# A Minibinder for Enterobactin Synthase Component D

A glutamate flanked by aromatic residues marks this site on enterobactin synthase component D, a bacterial enzyme of siderophore biosynthesis. The binder facing it has 63 residues. All structures and outcomes here are computed, with no laboratory measurement.

Target: MIEALFPDGAIALVASEAMWEGSLFPEEAACIERAAAKRRREFTAGRLCAREALARLGVPPAPLLPNSDRTPRWPEGVVGSISHCGGYCGAVVARCQHFAGLGLDAEVAAPLDPKLVSRICRPSELARMADCAPPPGTSWEKLVFSAKESTYKCYYPLTRTFLGFHDVEIAFSPAESSFTATVVRDAVPAAAGTRNFSGRFACDGARVFTGVALAAPAGTQNSV

Starting binder: MNELIKEIYENDPDEFILARRALLKAYVNGDRDDEYIDELEITDEELEEAIEEFVEKDLFDII

Here is the predicted structure of the unmutated complex.
């Protein structure tokens, strides 16, 4: 399912059952030595899933440690994203020559808690979807949340800048299962020369998924 | 509000943004699968209280 969220050249995988019970590198295991059993299994699934995706990209296995900001420390020349959601784990990776950034998000499909709606959604986002039924078992508000999470995951590594939920405008195209995300706060930097992101969404009845991929810019040395 | 979260809010705005994002993700998904959540050792009750407080304070920008 999540492989359809990303263009060719990105490798997206869902963690297999075996990956939840697999072995970590010692350096990785040290990072979660004090974590509860549930967290240890989810960390393990994420790292093994990412490593399998990297292997399919031709990247040899190595420890995938967290950075100080808790993002994964991807190998040189790689961009990626990992997402967990209640017994689900997915990862996406690509070469930085093809993609400047990737974002993956998985959420429980149940509609967004109404008390969060005004904090996460812009009124314009909701008004645009007022006459359109959401995918079964979820809400457009939940999909807005997920789209903003995947957009942020793509944006942050490029800019090192935090985004609030109202700093981004999501516009869905339901017939294509796609969306655009626009960073609307002028004070924050553009990511790789753009404030505009394209993404796709999917739902499987239990969960919703969003994926954002930003193509790599033209080389820094323009052709003369 | 959890005393650790309150301390972060008062002393480290960037760290607070990360904590708020992690707590919101945990609340929305109903699970605690974030490395940052493990560091906080927050209970389900404390998570609910933190989210209620974030909602009550209109001035907080949430991720």

Each variant is made from and compared with the reference, the best design so far. All changes are in the binder.

## p.Lys57Pro

Lys57, in binder helix 4, makes no lasting target contact. Against the reference, p.Lys57Pro is predicted to be worse and is dropped. No reliable pose emerges. Proline lacks a backbone amide hydrogen and probably disturbs the helix.

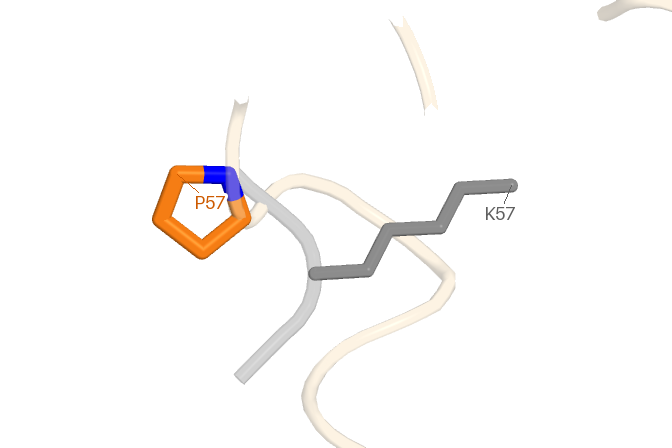
The p.Lys57Pro change, with no target residue near enough to draw; close-ups show old side chains gray, new ones orange and target residues blue. The close-ups each come from a single predicted structure, whose polar contacts are dashed; the text counts only contacts that most of the models share.

## p.Arg21Lys and p.Ile51Phe

Arg21, in helix 2, forms a salt bridge with that target glutamate, Glu149, and rests against Tyr152. Binder Ile51, in helix 4, grazes target Lys115 and Leu116. With p.Arg21Lys and p.Ile51Phe, the predicted binder is far poorer and is discarded. Its placement is uncertain. Losing arginine's flat guanidinium group or adding a bulky ring could each be responsible.

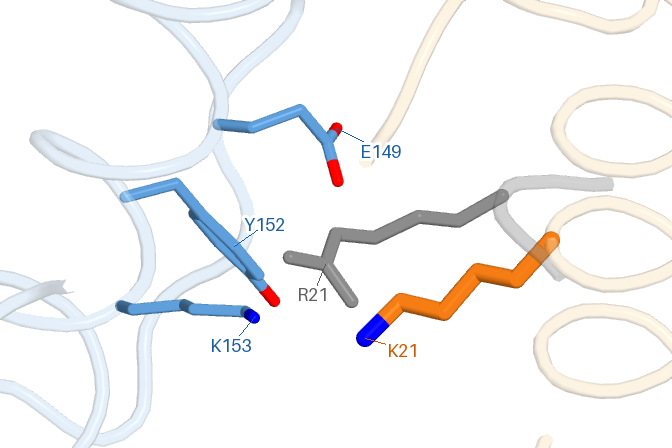
The p.Arg21Lys change with target Glu149, Tyr152 and Lys153.

## p.Glu48Ser and p.Glu52Arg

In helix 4, Glu48 brushes target Lys115 and Glu52 forms a salt bridge with it. Modeled together, p.Glu48Ser and p.Glu52Arg appear to impair binding, so the reference stands. No dependable pose results. Making this patch positive opposite a lysine is plausibly unfavorable, though neither change is isolated.

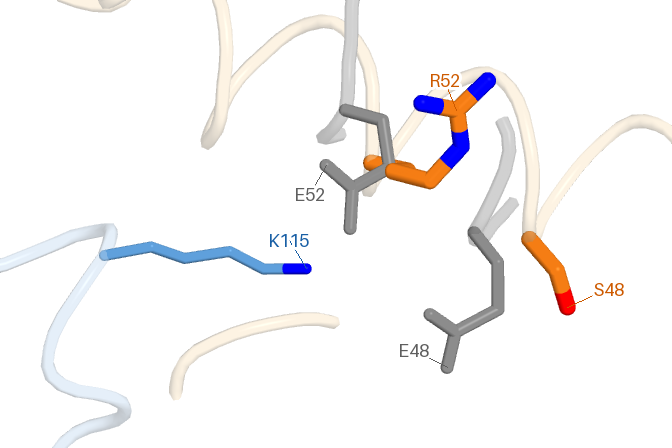
The p.Glu48Ser and p.Glu52Arg changes, overlaid on the earlier pose, with target Lys115.

## p.Ile63Pro

Ile63 ends the binder's tail and only skims target Phe162. Compared with the reference, p.Ile63Pro is predicted to be better and is carried forward. Pro63 has no persistent target contact in this model, so its contacts do not explain the gain.

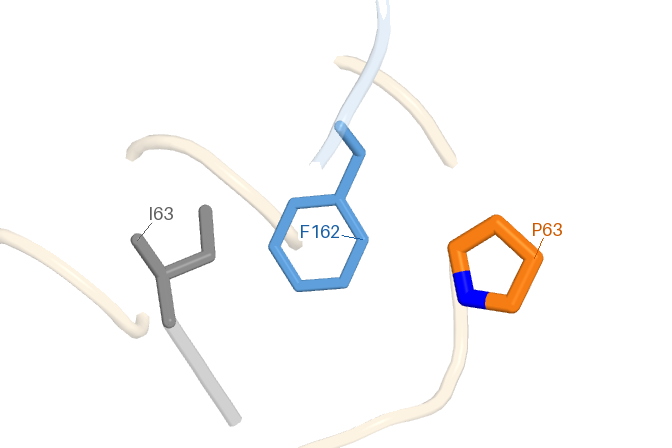
The p.Ile63Pro change with target Phe162, the old binder overlaid on the new pose.

## p.Phe60Glu

In the reference, tail residue Phe60 lies against target Leu116, Arg119 and Phe165. With p.Phe60Glu, binding is expected to be far weaker, and Phe60 stays. The complex cannot be placed confidently. A carboxylate probably suits this largely nonpolar patch poorly, despite the nearby arginine.

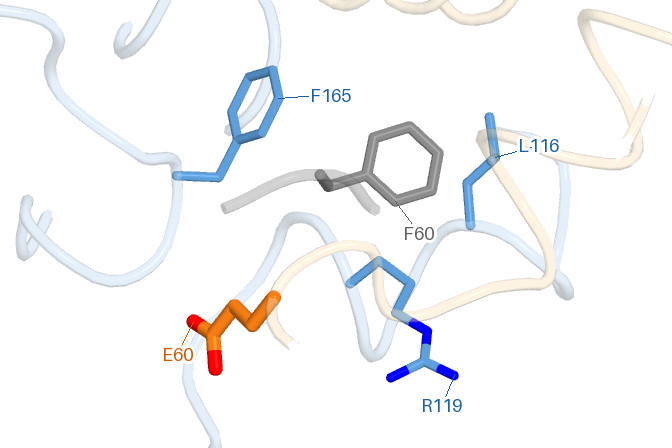
The p.Phe60Glu change, overlaid on the earlier pose, with target Leu116, Arg119 and Phe165.

## p.Lys25Ser

Lys25, in helix 2, forms salt bridges with target Asp105 and Glu107 and hydrogen-bonds to the Ala106 backbone. The change modeled is p.Lys25Ser, which appears to weaken binding and is not kept. Ser25 holds none of these contacts, presumably because it is short and uncharged.

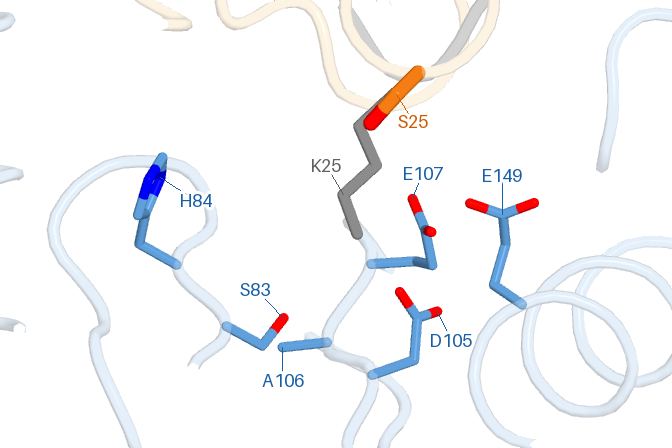
The p.Lys25Ser change with target Asp105, Ala106, Glu107 and their neighbors.

## p.Ile5Leu

Ile5, in helix 1, has no regular target partner. The prediction places p.Ile5Leu above the reference, which it replaces. Leu5 likewise has no partner, but binder Asp33 now meets target Lys38, and binder Asp38 reaches target Ala35 and the Ala36 backbone. Binder Lys25 loses its packing against target Glu107. An adjustment within the binder's fold may underlie these shifts.

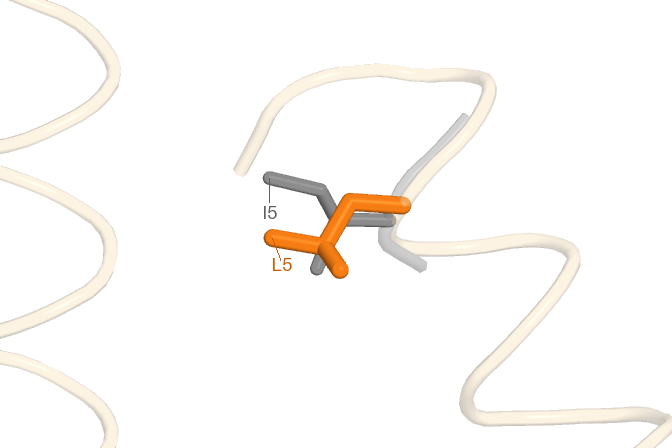
The p.Ile5Leu change, with no target residue near enough to draw.

## p.Leu24Glu

Leu24, in helix 2, nestles among target Leu116, Phe145 and Phe165. With p.Leu24Glu, the design is predicted to bind far more poorly and is set aside. No trustworthy pose remains, probably because burying a charge in this hydrophobic pocket is costly.

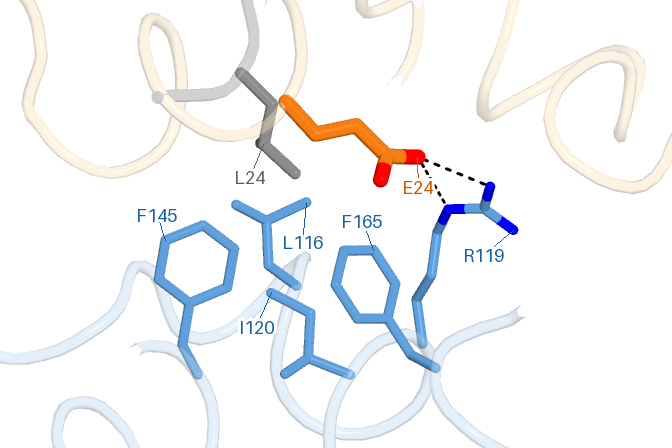
The p.Leu24Glu change with target Leu116, Arg119, Ile120, Phe145 and Phe165.

## p.Phe60His

Tail residue Phe60 contacts target Leu116, Arg119 and Phe165. When modeled, p.Phe60His appears to impair binding, and the reference is retained. His60 lies instead against target Phe162 and Leu163. Other contacts shift too: binder Phe54 meets target Leu116, while binder Asp33 loses a salt bridge to target Lys38. The smaller, more polar ring seems less suited to phenylalanine's patch.

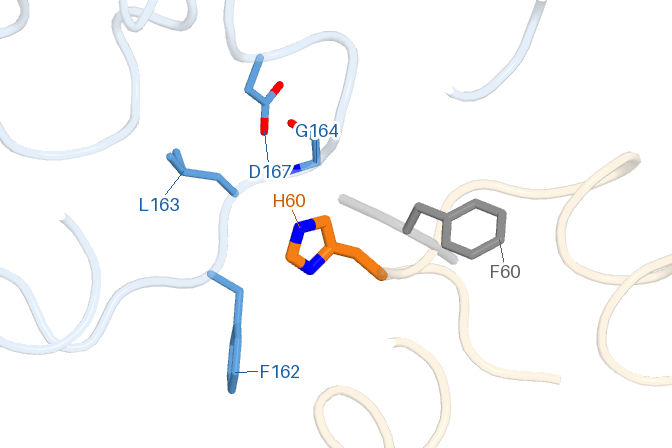
The p.Phe60His change with target Phe162, Leu163, Gly164 and Asp167, the old binder overlaid on the new pose.

## p.Leu4Lys and p.Leu18Ile

Leu4, in helix 1, makes no sustained target contact, while Leu18, in helix 2, touches target Asp69 and Phe162. Together, p.Leu4Lys and p.Leu18Ile are predicted to be better, and both enter the reference. Lys4 gains no partner and Ile18 keeps the same ones. Binder Arg21 gains target Phe165, while binder Asp33 loses its salt bridge to target Lys38. A more polar surface or subtly different packing might help, but neither change can be credited alone.

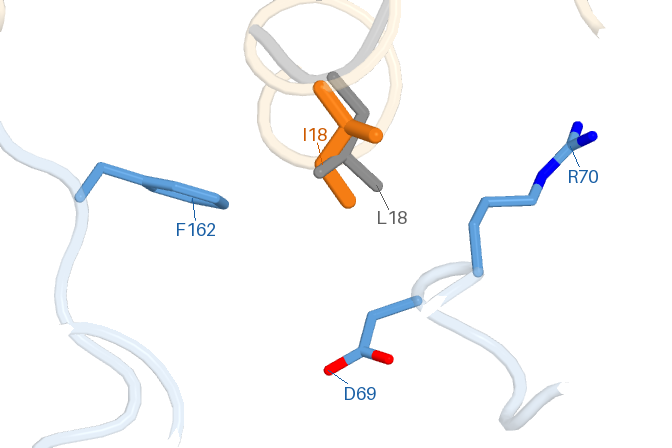
The p.Leu18Ile change with target Asp69, Arg70 and Phe162.

## p.Leu24Tyr

Leu24 occupies the pocket formed by target Leu116, Phe145 and Phe165. With p.Leu24Tyr, predicted binding is much poorer, so leucine stays. Tyr24 keeps Leu116 and Phe165 but loses Phe145. Binder Phe60 also loses target Phe165, although binder Arg21 gains a hydrogen bond to the target's Lys148 backbone. The pocket probably accommodates a large, polar-tipped ring badly.

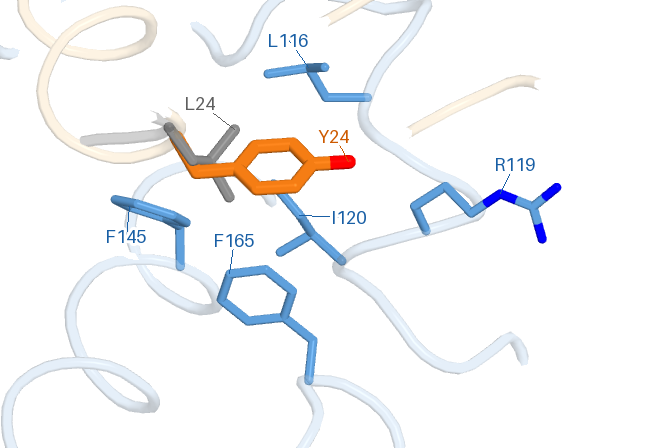
The p.Leu24Tyr change with target Leu116, Arg119, Ile120, Phe145 and Phe165.

## p.Tyr27Leu

Tyr27, in helix 2, hydrogen-bonds to target Asp113 and Lys115 and lies against both and Leu116. In the model, p.Tyr27Leu appears to impair binding severely, and it is dropped. The pose becomes uncertain. Leucine offers neither hydroxyl nor flat ring, and either loss may matter.

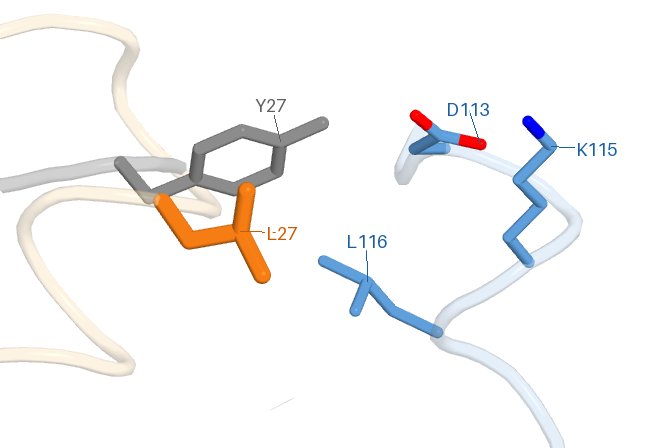
The p.Tyr27Leu change with target Asp113, Lys115 and Leu116.

## p.Pro63Lys

Terminal Pro63 now hydrogen-bonds through its backbone to target Arg185. Against the reference, p.Pro63Lys is predicted to be about equivalent and is not adopted. Lys63 makes no stable contact, suggesting that neither this bond nor the proline ring is essential.

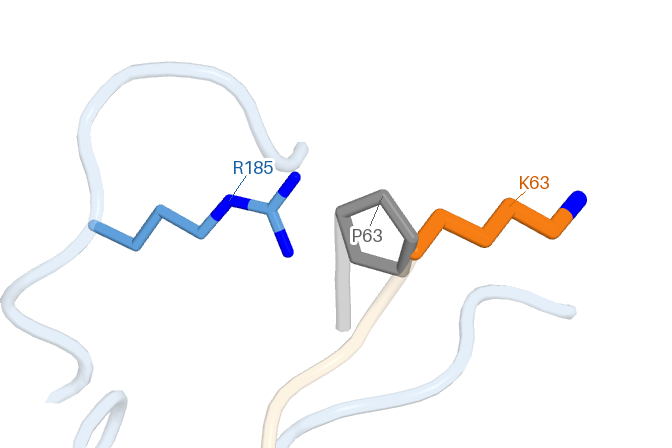
The p.Pro63Lys change with target Arg185.

## p.Asp33Glu

Asp33, in the loop after helix 2, touches target Lys38 and sits near the like-charged Glu42. With p.Asp33Glu, expected binding is on par with the reference, which stands. Glu33 touches both target residues, and the retained negative charge probably leaves the electrostatic balance similar.

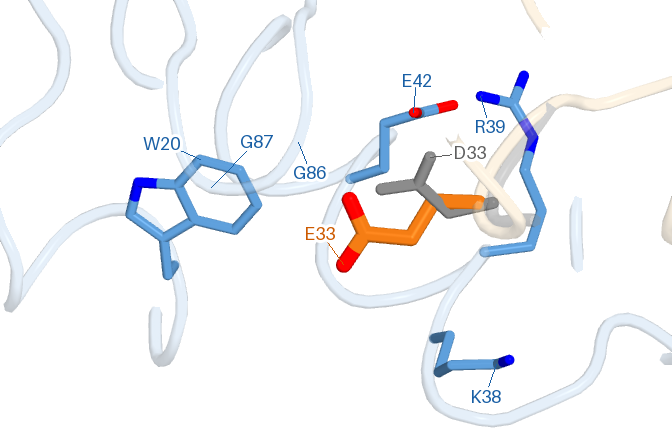
The p.Asp33Glu change with target Lys38, Arg39, Glu42 and their neighbors.

## p.Lys25Arg

Lys25 pairs with target Asp105 and Glu107 and bonds to the Ala106 backbone. Modeling p.Lys25Arg appears to leave binding essentially unaffected, and lysine is kept. Arg25 preserves those interactions, adds hydrogen bonds to target Ser83 and the His84 backbone, and rests against Glu107 and Phe145. A positive charge with sufficient reach seems to matter more than extra contacts.

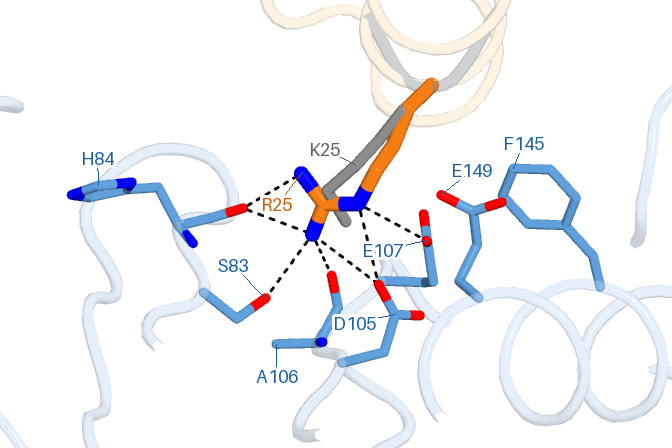
The p.Lys25Arg change with target Ser83, His84, Asp105, Ala106, Glu107, Phe145 and Glu149.

## The resulting design

The best design carries p.Leu4Lys, p.Ile5Leu, p.Leu18Ile and p.Ile63Pro. It is predicted to be far better than the starting binder, with a confidently modeled interface.

Final binder: MNEKLKEIYENDPDEFIIARRALLKAYVNGDRDDEYIDELEITDEELEEAIEEFVEKDLFDIP

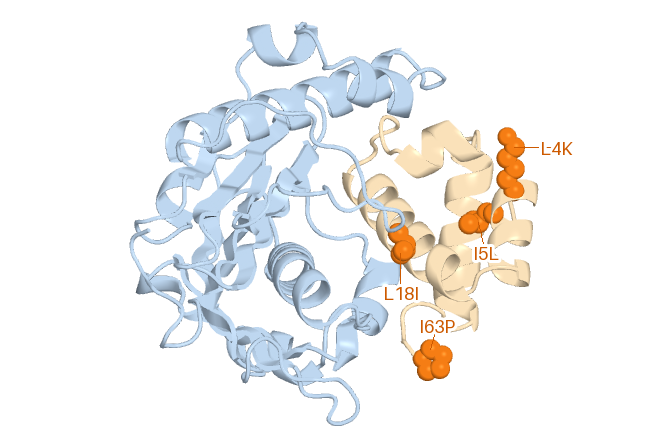
The final complex, with the target pale blue, the binder pale orange and side chains differing from the start as orange spheres.

## What the predictions favor

Binder helix 2 carries the center of the modeled interface. The predictions favor leucine at position 24 for the target's hydrophobic pocket, lysine or arginine at 25 for target Asp105 and Glu107, and tyrosine at 27 for target Asp113 and Lys115. In the tail, they favor phenylalanine at 60, beside target Arg119 and Phe165. Binder Arg21, facing target Glu149, and binder Glu48 and Glu52, facing target Lys115, also seem worth keeping, though that evidence comes from paired changes.

The predicted gains arise outside these anchors, in helix 1, at the terminus and possibly at position 18. Position 33 accepts either acid, and position 63 accepts proline or lysine. The models disfavor glutamate or tyrosine at 24, a short neutral residue at 25, leucine at 27, polar replacements at 60, proline at 57 within helix 4, and probably positive charge opposite target Lys115.